# A nanobody against a WYL domain-containing protein

The surface this nanobody covers combines exposed strands, which offer hydrophobic side chains and backbone edges, with loops bearing polar and charged groups. It belongs to a WYL domain-containing protein from an Acidobacteriota bacterium. Every structure and every effect on binding described here is a computer prediction, with no measurement behind it.

Target sequence: MVDAMELQSACDASLRFAIENKRLVCFLYNSKWRVAEPHDYGVKHGASRLLVYQVRGESSGIVRGWKLLDTAKIDQLAVLEATFRGTRGRPDQHHIHWDELFARVR

Starting nanobody: QVQLQESGGGLVQPGGSLRLSCAASGFTDDILFFRWYRQAPGEEREFVAFITSKGTTINYADSVKGRFTISRDNGKNTLYLQMNSLKPEDTAVYFCVAARLDSPPSWGQGTQVTVSS

Numbering runs sequentially along each chain and follows no antibody scheme. At the start, the binder's CDR1 loop lies against target Cys26, Trp33, Val35 and Leu80. CDR2 follows the target from Ala78 to Glu81, and CDR3 reaches target Val55 and Arg56. All mutations are in the binder, and each mutant is built from and compared with the running best, initially the starting design.

## The loops facing Leu80, Glu81 and Arg56

The first mutant combines Leu32 to Arg in CDR1 with Ser53 to Arg and Thr56 to Val in CDR2, and is a far poorer predicted binder. Originally, Leu32 rests against target Val35 and Leu80, while Ser53 and Thr56 hydrogen-bond to target Glu81. The mutant cannot be placed reliably. A charge on a hydrophobic patch and a lost hydroxyl are both plausible costs, but their effects cannot be separated.

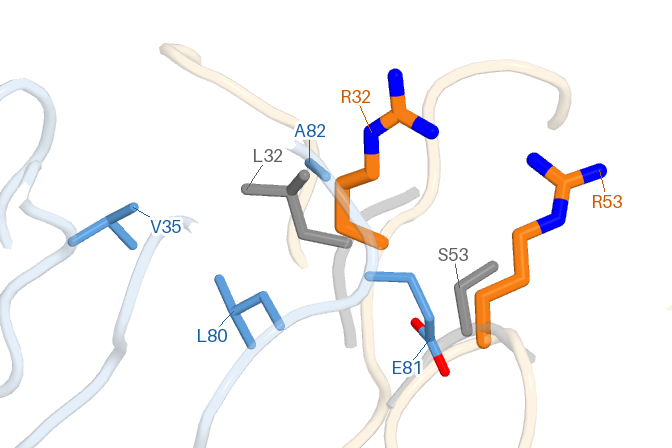
Leu32 to Arg and Ser53 to Arg, laid onto the earlier pose near target Val35, Leu80 and Glu81, with old side chains gray, new ones orange and target residues blue. Here and below, any dashes link polar atoms that lie close in one sampled model; some don't hold up in repeat predictions, and the text doesn't count them.

Ser103 to Trp, in CDR3, is expected to hurt. The serine only grazes target Arg56, whereas the tryptophan gains a backbone hydrogen bond to it. That gain does not explain the decline; perhaps the large ring is awkward to accommodate.

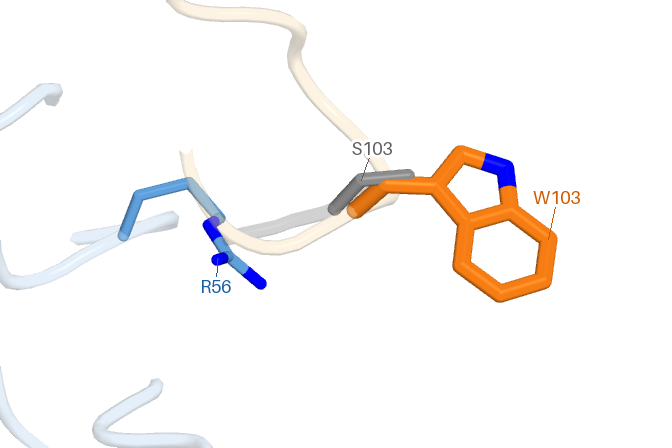
Ser103 to Trp beside target Arg56.

With Ser103 to Pro, the modelled interaction gets weaker. Proline stays at the fringe of target Arg56, and binder Arg100 gains a backbone hydrogen bond to that residue. Proline restricts a loop's shape, but the contacts reveal no clear cost.

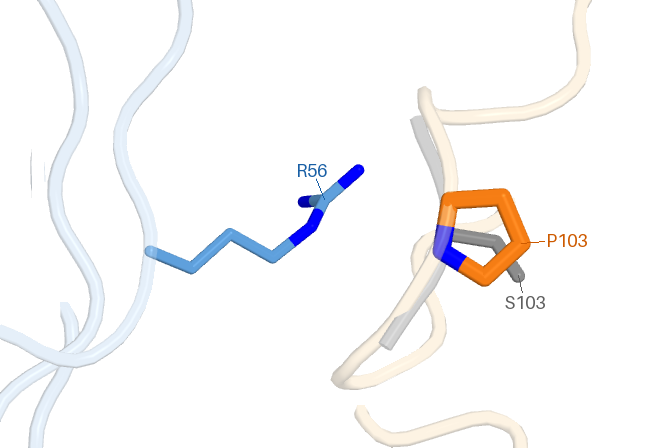
Ser103 to Pro beside target Arg56.

Thr56 to Lys, in CDR2, is predicted to diminish binding. Threonine nestles against target Glu81 and hydrogen-bonds to it through both side chain and backbone; lysine keeps only the backbone bond. A short, well-placed hydroxyl apparently suits this carboxylate better than a long, flexible positive side chain.

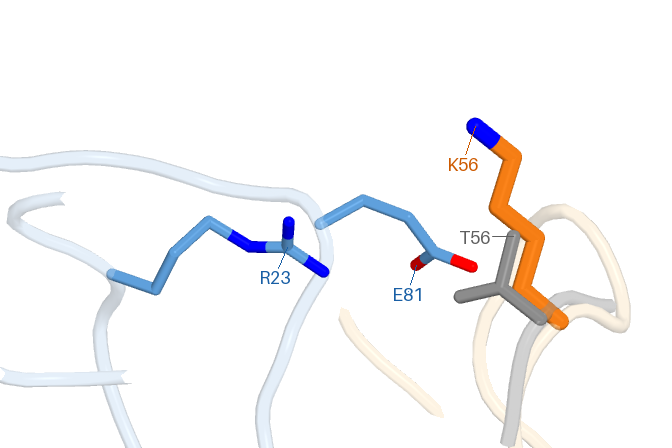
Thr56 to Lys with target Arg23 and Glu81.

Leu32 to Phe, with Leu101 to Pro and Asp102 to Thr in CDR3, gives a far poorer predicted binder. No dependable pose remains. Beforehand, Leu32 meets target Val35 and Leu80, Leu101 meets target Val55, and the backbones of Leu101 and Asp102 bond to target Arg56. Proline lacks an amide hydrogen and could disrupt that arrangement, though any of the mutations may contribute.

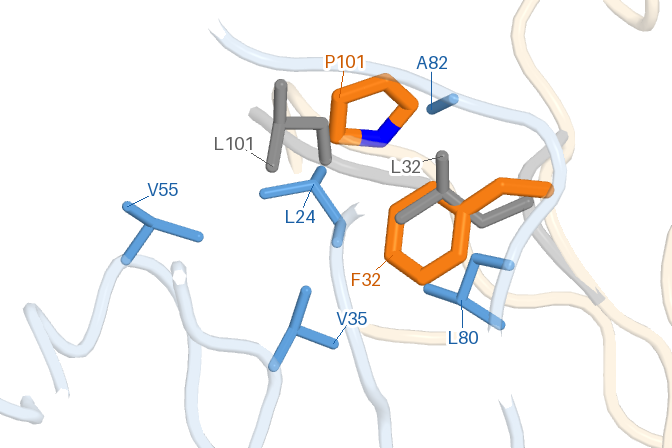
Leu32 to Phe and Leu101 to Pro, laid onto the earlier pose near target Val35, Val55 and Leu80.

## CDR2 along the target, from Cys26 to Glu81

Phe50 to Val, in CDR2, is expected to hurt badly. The phenylalanine covers target Cys26 and Ala78, and with valine the model finds no convincing placement. Valine is also hydrophobic, so the likely problem is that it is too small to fill the ring's space.

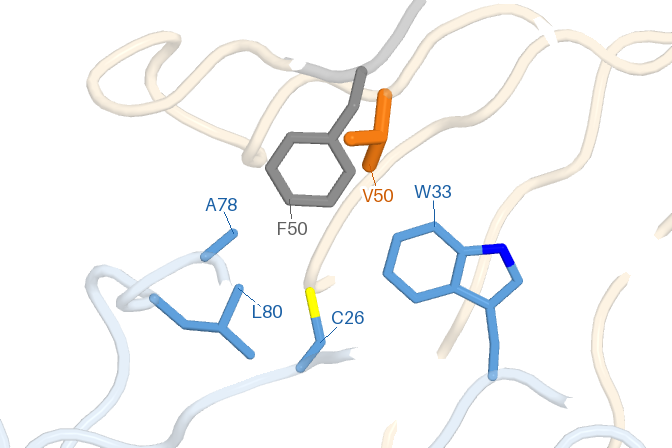
Phe50 to Val among target Cys26, Trp33, Ala78 and Leu80.

Lys54 to Asp, also in CDR2, makes the modelled interaction much weaker. Lysine lies along target Glu81 and bonds to it through the backbone, while the mutant's position is uncertain. Repulsion between neighbouring carboxylates is a reasonable inference.

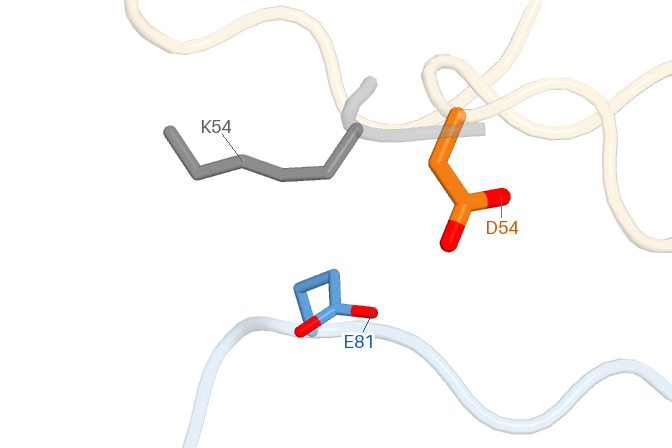
Lys54 to Asp near target Glu81.

Lys54 to Leu leaves predicted binding about the same. Leucine preserves both the backbone bond and the side-chain contact with target Glu81, suggesting that the positive charge is dispensable. The running best is still the starting design.

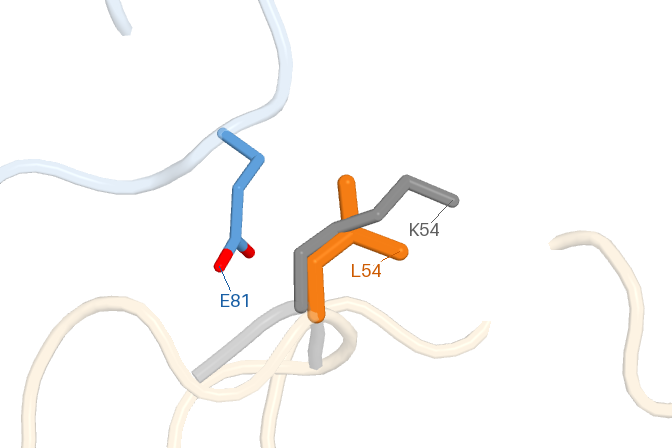
Lys54 to Leu near target Glu81.

Thr52 to Ser in CDR2, with Ser103 to Pro and Pro105 to Asp in CDR3, yields a better predicted binder. Ser52 keeps the hydrogen bond to target Glu81 but gives up threonine's contact with target Leu80. Pro103 now leans on target Arg56. Position 105, formerly just brushing target Glu58, forms a salt bridge with that arginine. Elsewhere, binder Asn59 bonds to the backbone of target Gln76 and Leu77, the backbone of binder Tyr60 bonds to Gln76, and binder Leu101 loses its bond to Arg56.

The salt bridge is an appealing explanation, but no mutant isolates it, and Pro103 alone was unfavorable. All three mutations enter the running best.

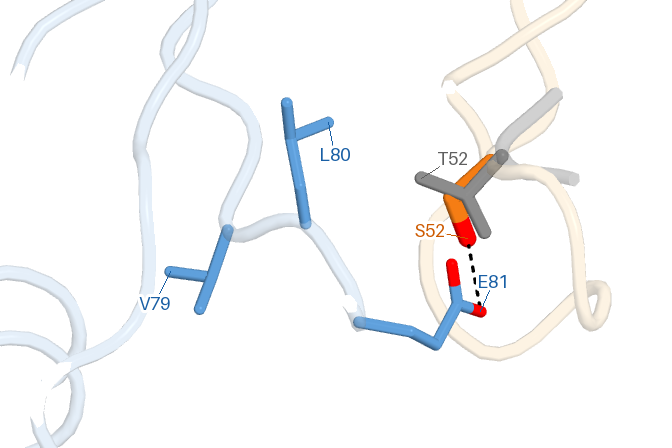
Thr52 to Ser with target Val79, Leu80 and Glu81.

On this background, Lys54 to Tyr is predicted to diminish binding. Tyrosine keeps the same contacts with target Glu81, so these do not account for the result. Since leucine was tolerated earlier, the ring's bulk is a likelier cause than the lost charge.

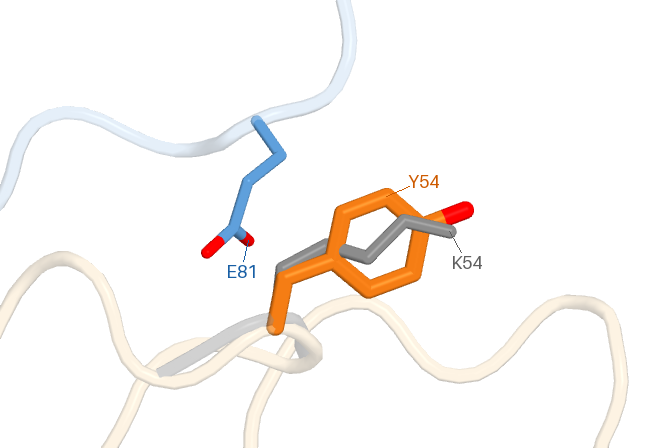
Lys54 to Tyr near target Glu81.

## The hydrophobic contacts of CDR1 and CDR3

Leu32 to Met gives a poorer predicted binder. In the running best, this CDR1 leucine touches only target Leu80; methionine also reaches target Val35 and Ala82. Wider contact need not mean a better fit, possibly because a flexible side chain costs more to hold still.

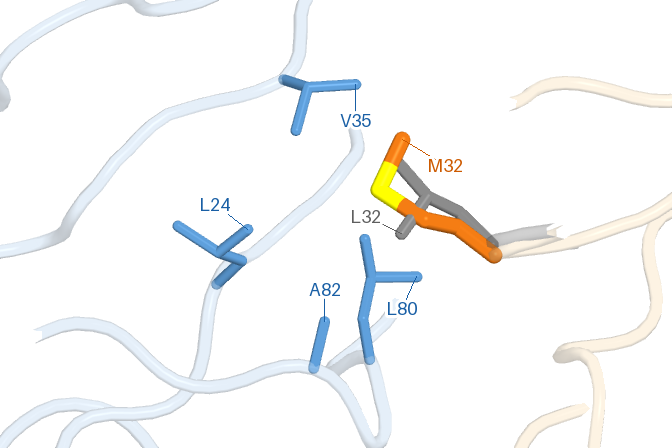
Leu32 to Met among target Val35, Leu80 and Ala82.

Arg100 to Ser, in CDR3, makes no appreciable difference to predicted binding and is not kept. The hydrogen bond to target Arg56 survives, as it uses the binder's backbone, although neighbouring Leu101 loses touch with target Val55.

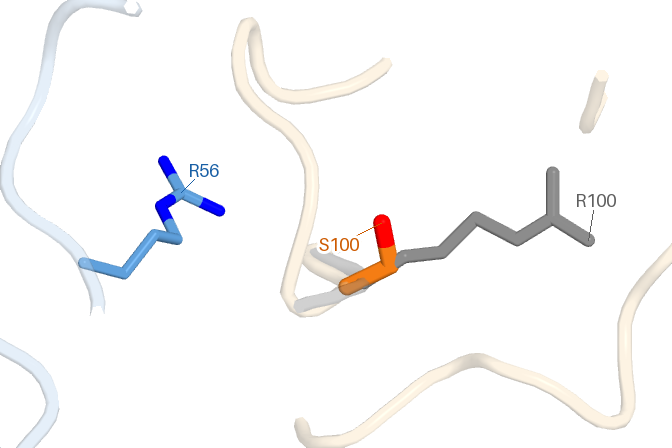
Arg100 to Ser beside target Arg56.

Asn59 to Val in CDR2, with Arg100 to Gln and Leu101 to Tyr, makes the modelled interaction much weaker. The complex cannot be modelled with confidence. Valine cannot reproduce asparagine's side-chain bonds to the backbone of target Gln76 and Leu77, and tyrosine may crowd target Val55, where leucine sat. Glutamine could in principle keep Arg100's backbone bond to target Arg56, but the blame cannot be assigned.

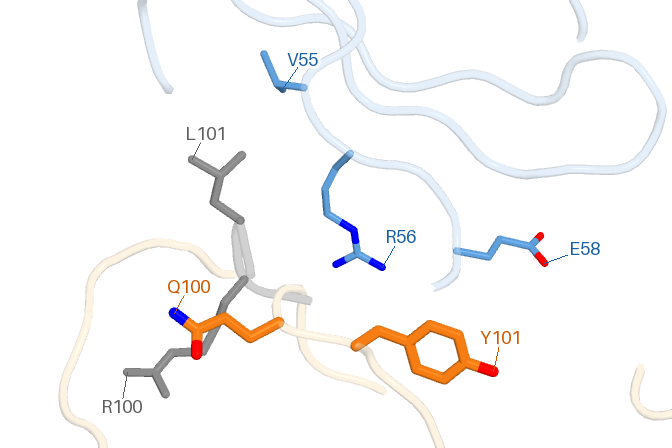
Leu101 to Tyr and Arg100 to Gln, laid onto the earlier pose near target Val55, Arg56 and Glu58.

## Around Ala78 and Arg56

Thr57 to Ser, in CDR2, is predicted to boost binding and joins the running best. Like threonine, serine touches target Ala78 and hydrogen-bonds to the backbone of target Val79. Binder Asn59 now rests against target Gln76, while binder Arg35 comes near target Arg56, a pairing of like charges. Removing the methyl group may let the chains settle more comfortably.

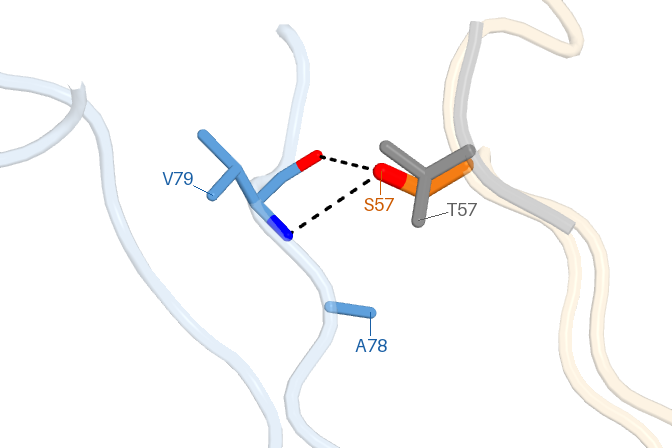
Thr57 to Ser with target Ala78 and Val79.

Ala99 to Ser, in CDR3, is expected to help and is carried forward too. Both residues make only glancing contact with target Arg56, but binder Phe50 now meets target Trp33. The benefit may therefore be indirect, through a small shift in how the binder sits.

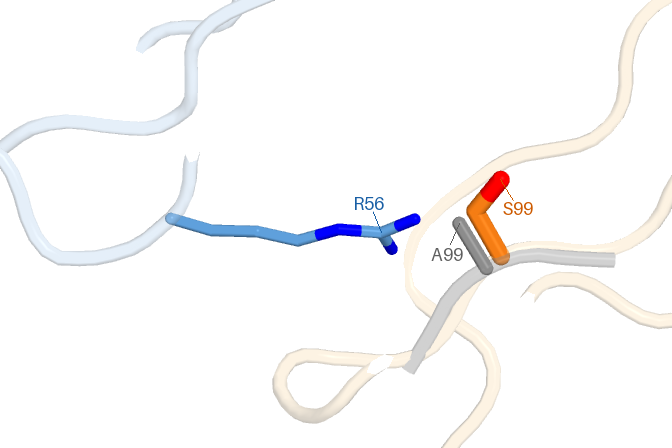
Ala99 to Ser beside target Arg56.

With Arg100 to Tyr, predicted binding is essentially unchanged, and arginine stays. The backbone bond to target Arg56 persists, as it did with serine, suggesting that this side chain matters little.

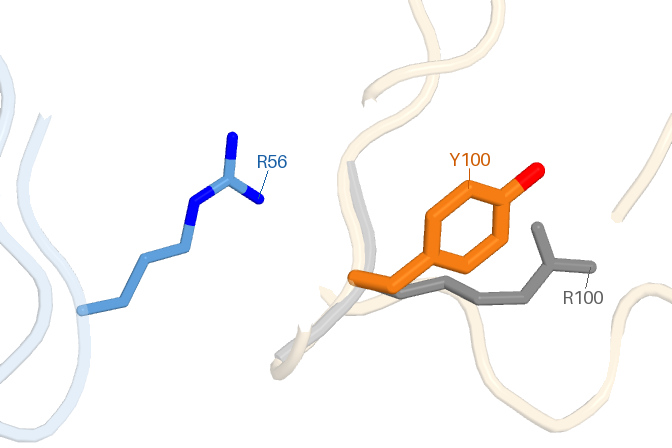
Arg100 to Tyr beside target Arg56.

Ser99 to Arg produces a far poorer predicted binder. Where serine hardly reached target Arg56, arginine presses against it, bringing positive charges together, and bonds to the backbone of target Gly57. Binder Pro103 gains contact with target Arg56 and Ile62, and binder Arg35 moves away from Arg56. However, binder Phe47 loses target Gln76, and Phe50 loses target Trp33. Repulsion and bulk probably unsettle this aromatic packing.

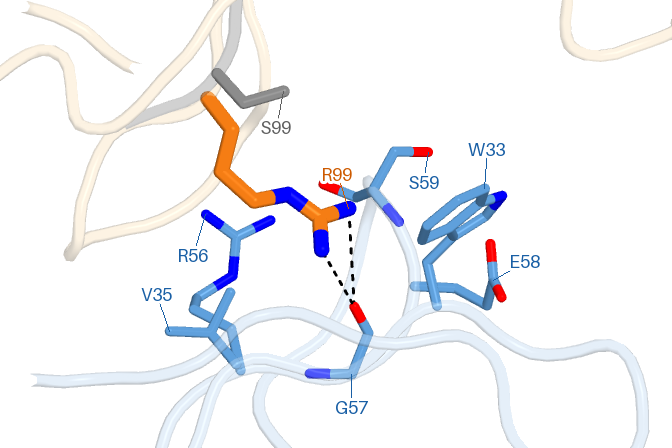
Ser99 to Arg among target Trp33, Val35, Arg56 and Gly57.

## The whole interface

The best design overall carries Thr52 to Ser, Thr57 to Ser, Ala99 to Ser, Ser103 to Pro and Pro105 to Asp. It is a far better predicted binder than the start, and its interface is modelled with confidence.

Final nanobody: QVQLQESGGGLVQPGGSLRLSCAASGFTDDILFFRWYRQAPGEEREFVAFISSKGTSINYADSVKGRFTISRDNGKNTLYLQMNSLKPEDTAVYFCVASRLDPPDSWGQGTQVTVSS

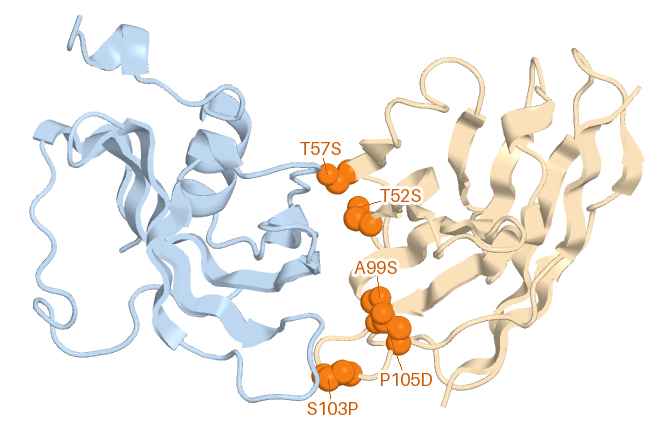
The final complex, with the target pale blue, the binder pale orange and side chains that differ from the start shown as orange spheres.

The predictions favor a hydrophobic centre, with binder Phe33 and Phe50 covering target Cys26 and Leu80, Phe47 and Phe50 meeting target Trp33, and leucine at binder position 32. Around target Glu81, they favor backbone hydrogen bonds from CDR2, supported by small hydroxyl side chains at binder positions 52, 53 and 56. Binder Ser57 and Asn59 suit the exposed target backbone from Gln76 to Val79.

Near target Arg56, the favored design has a small serine at binder position 99, a backbone bond from the tolerant position 100, and a salt bridge from Asp105, which was only tested alongside other mutations. The changes to avoid, by these predictions, are shrinking Phe50, putting methionine at 32, an acid or aromatic ring at 54, lysine at 56 or tryptophan at 103, and crowding target Arg56 with an arginine at 99.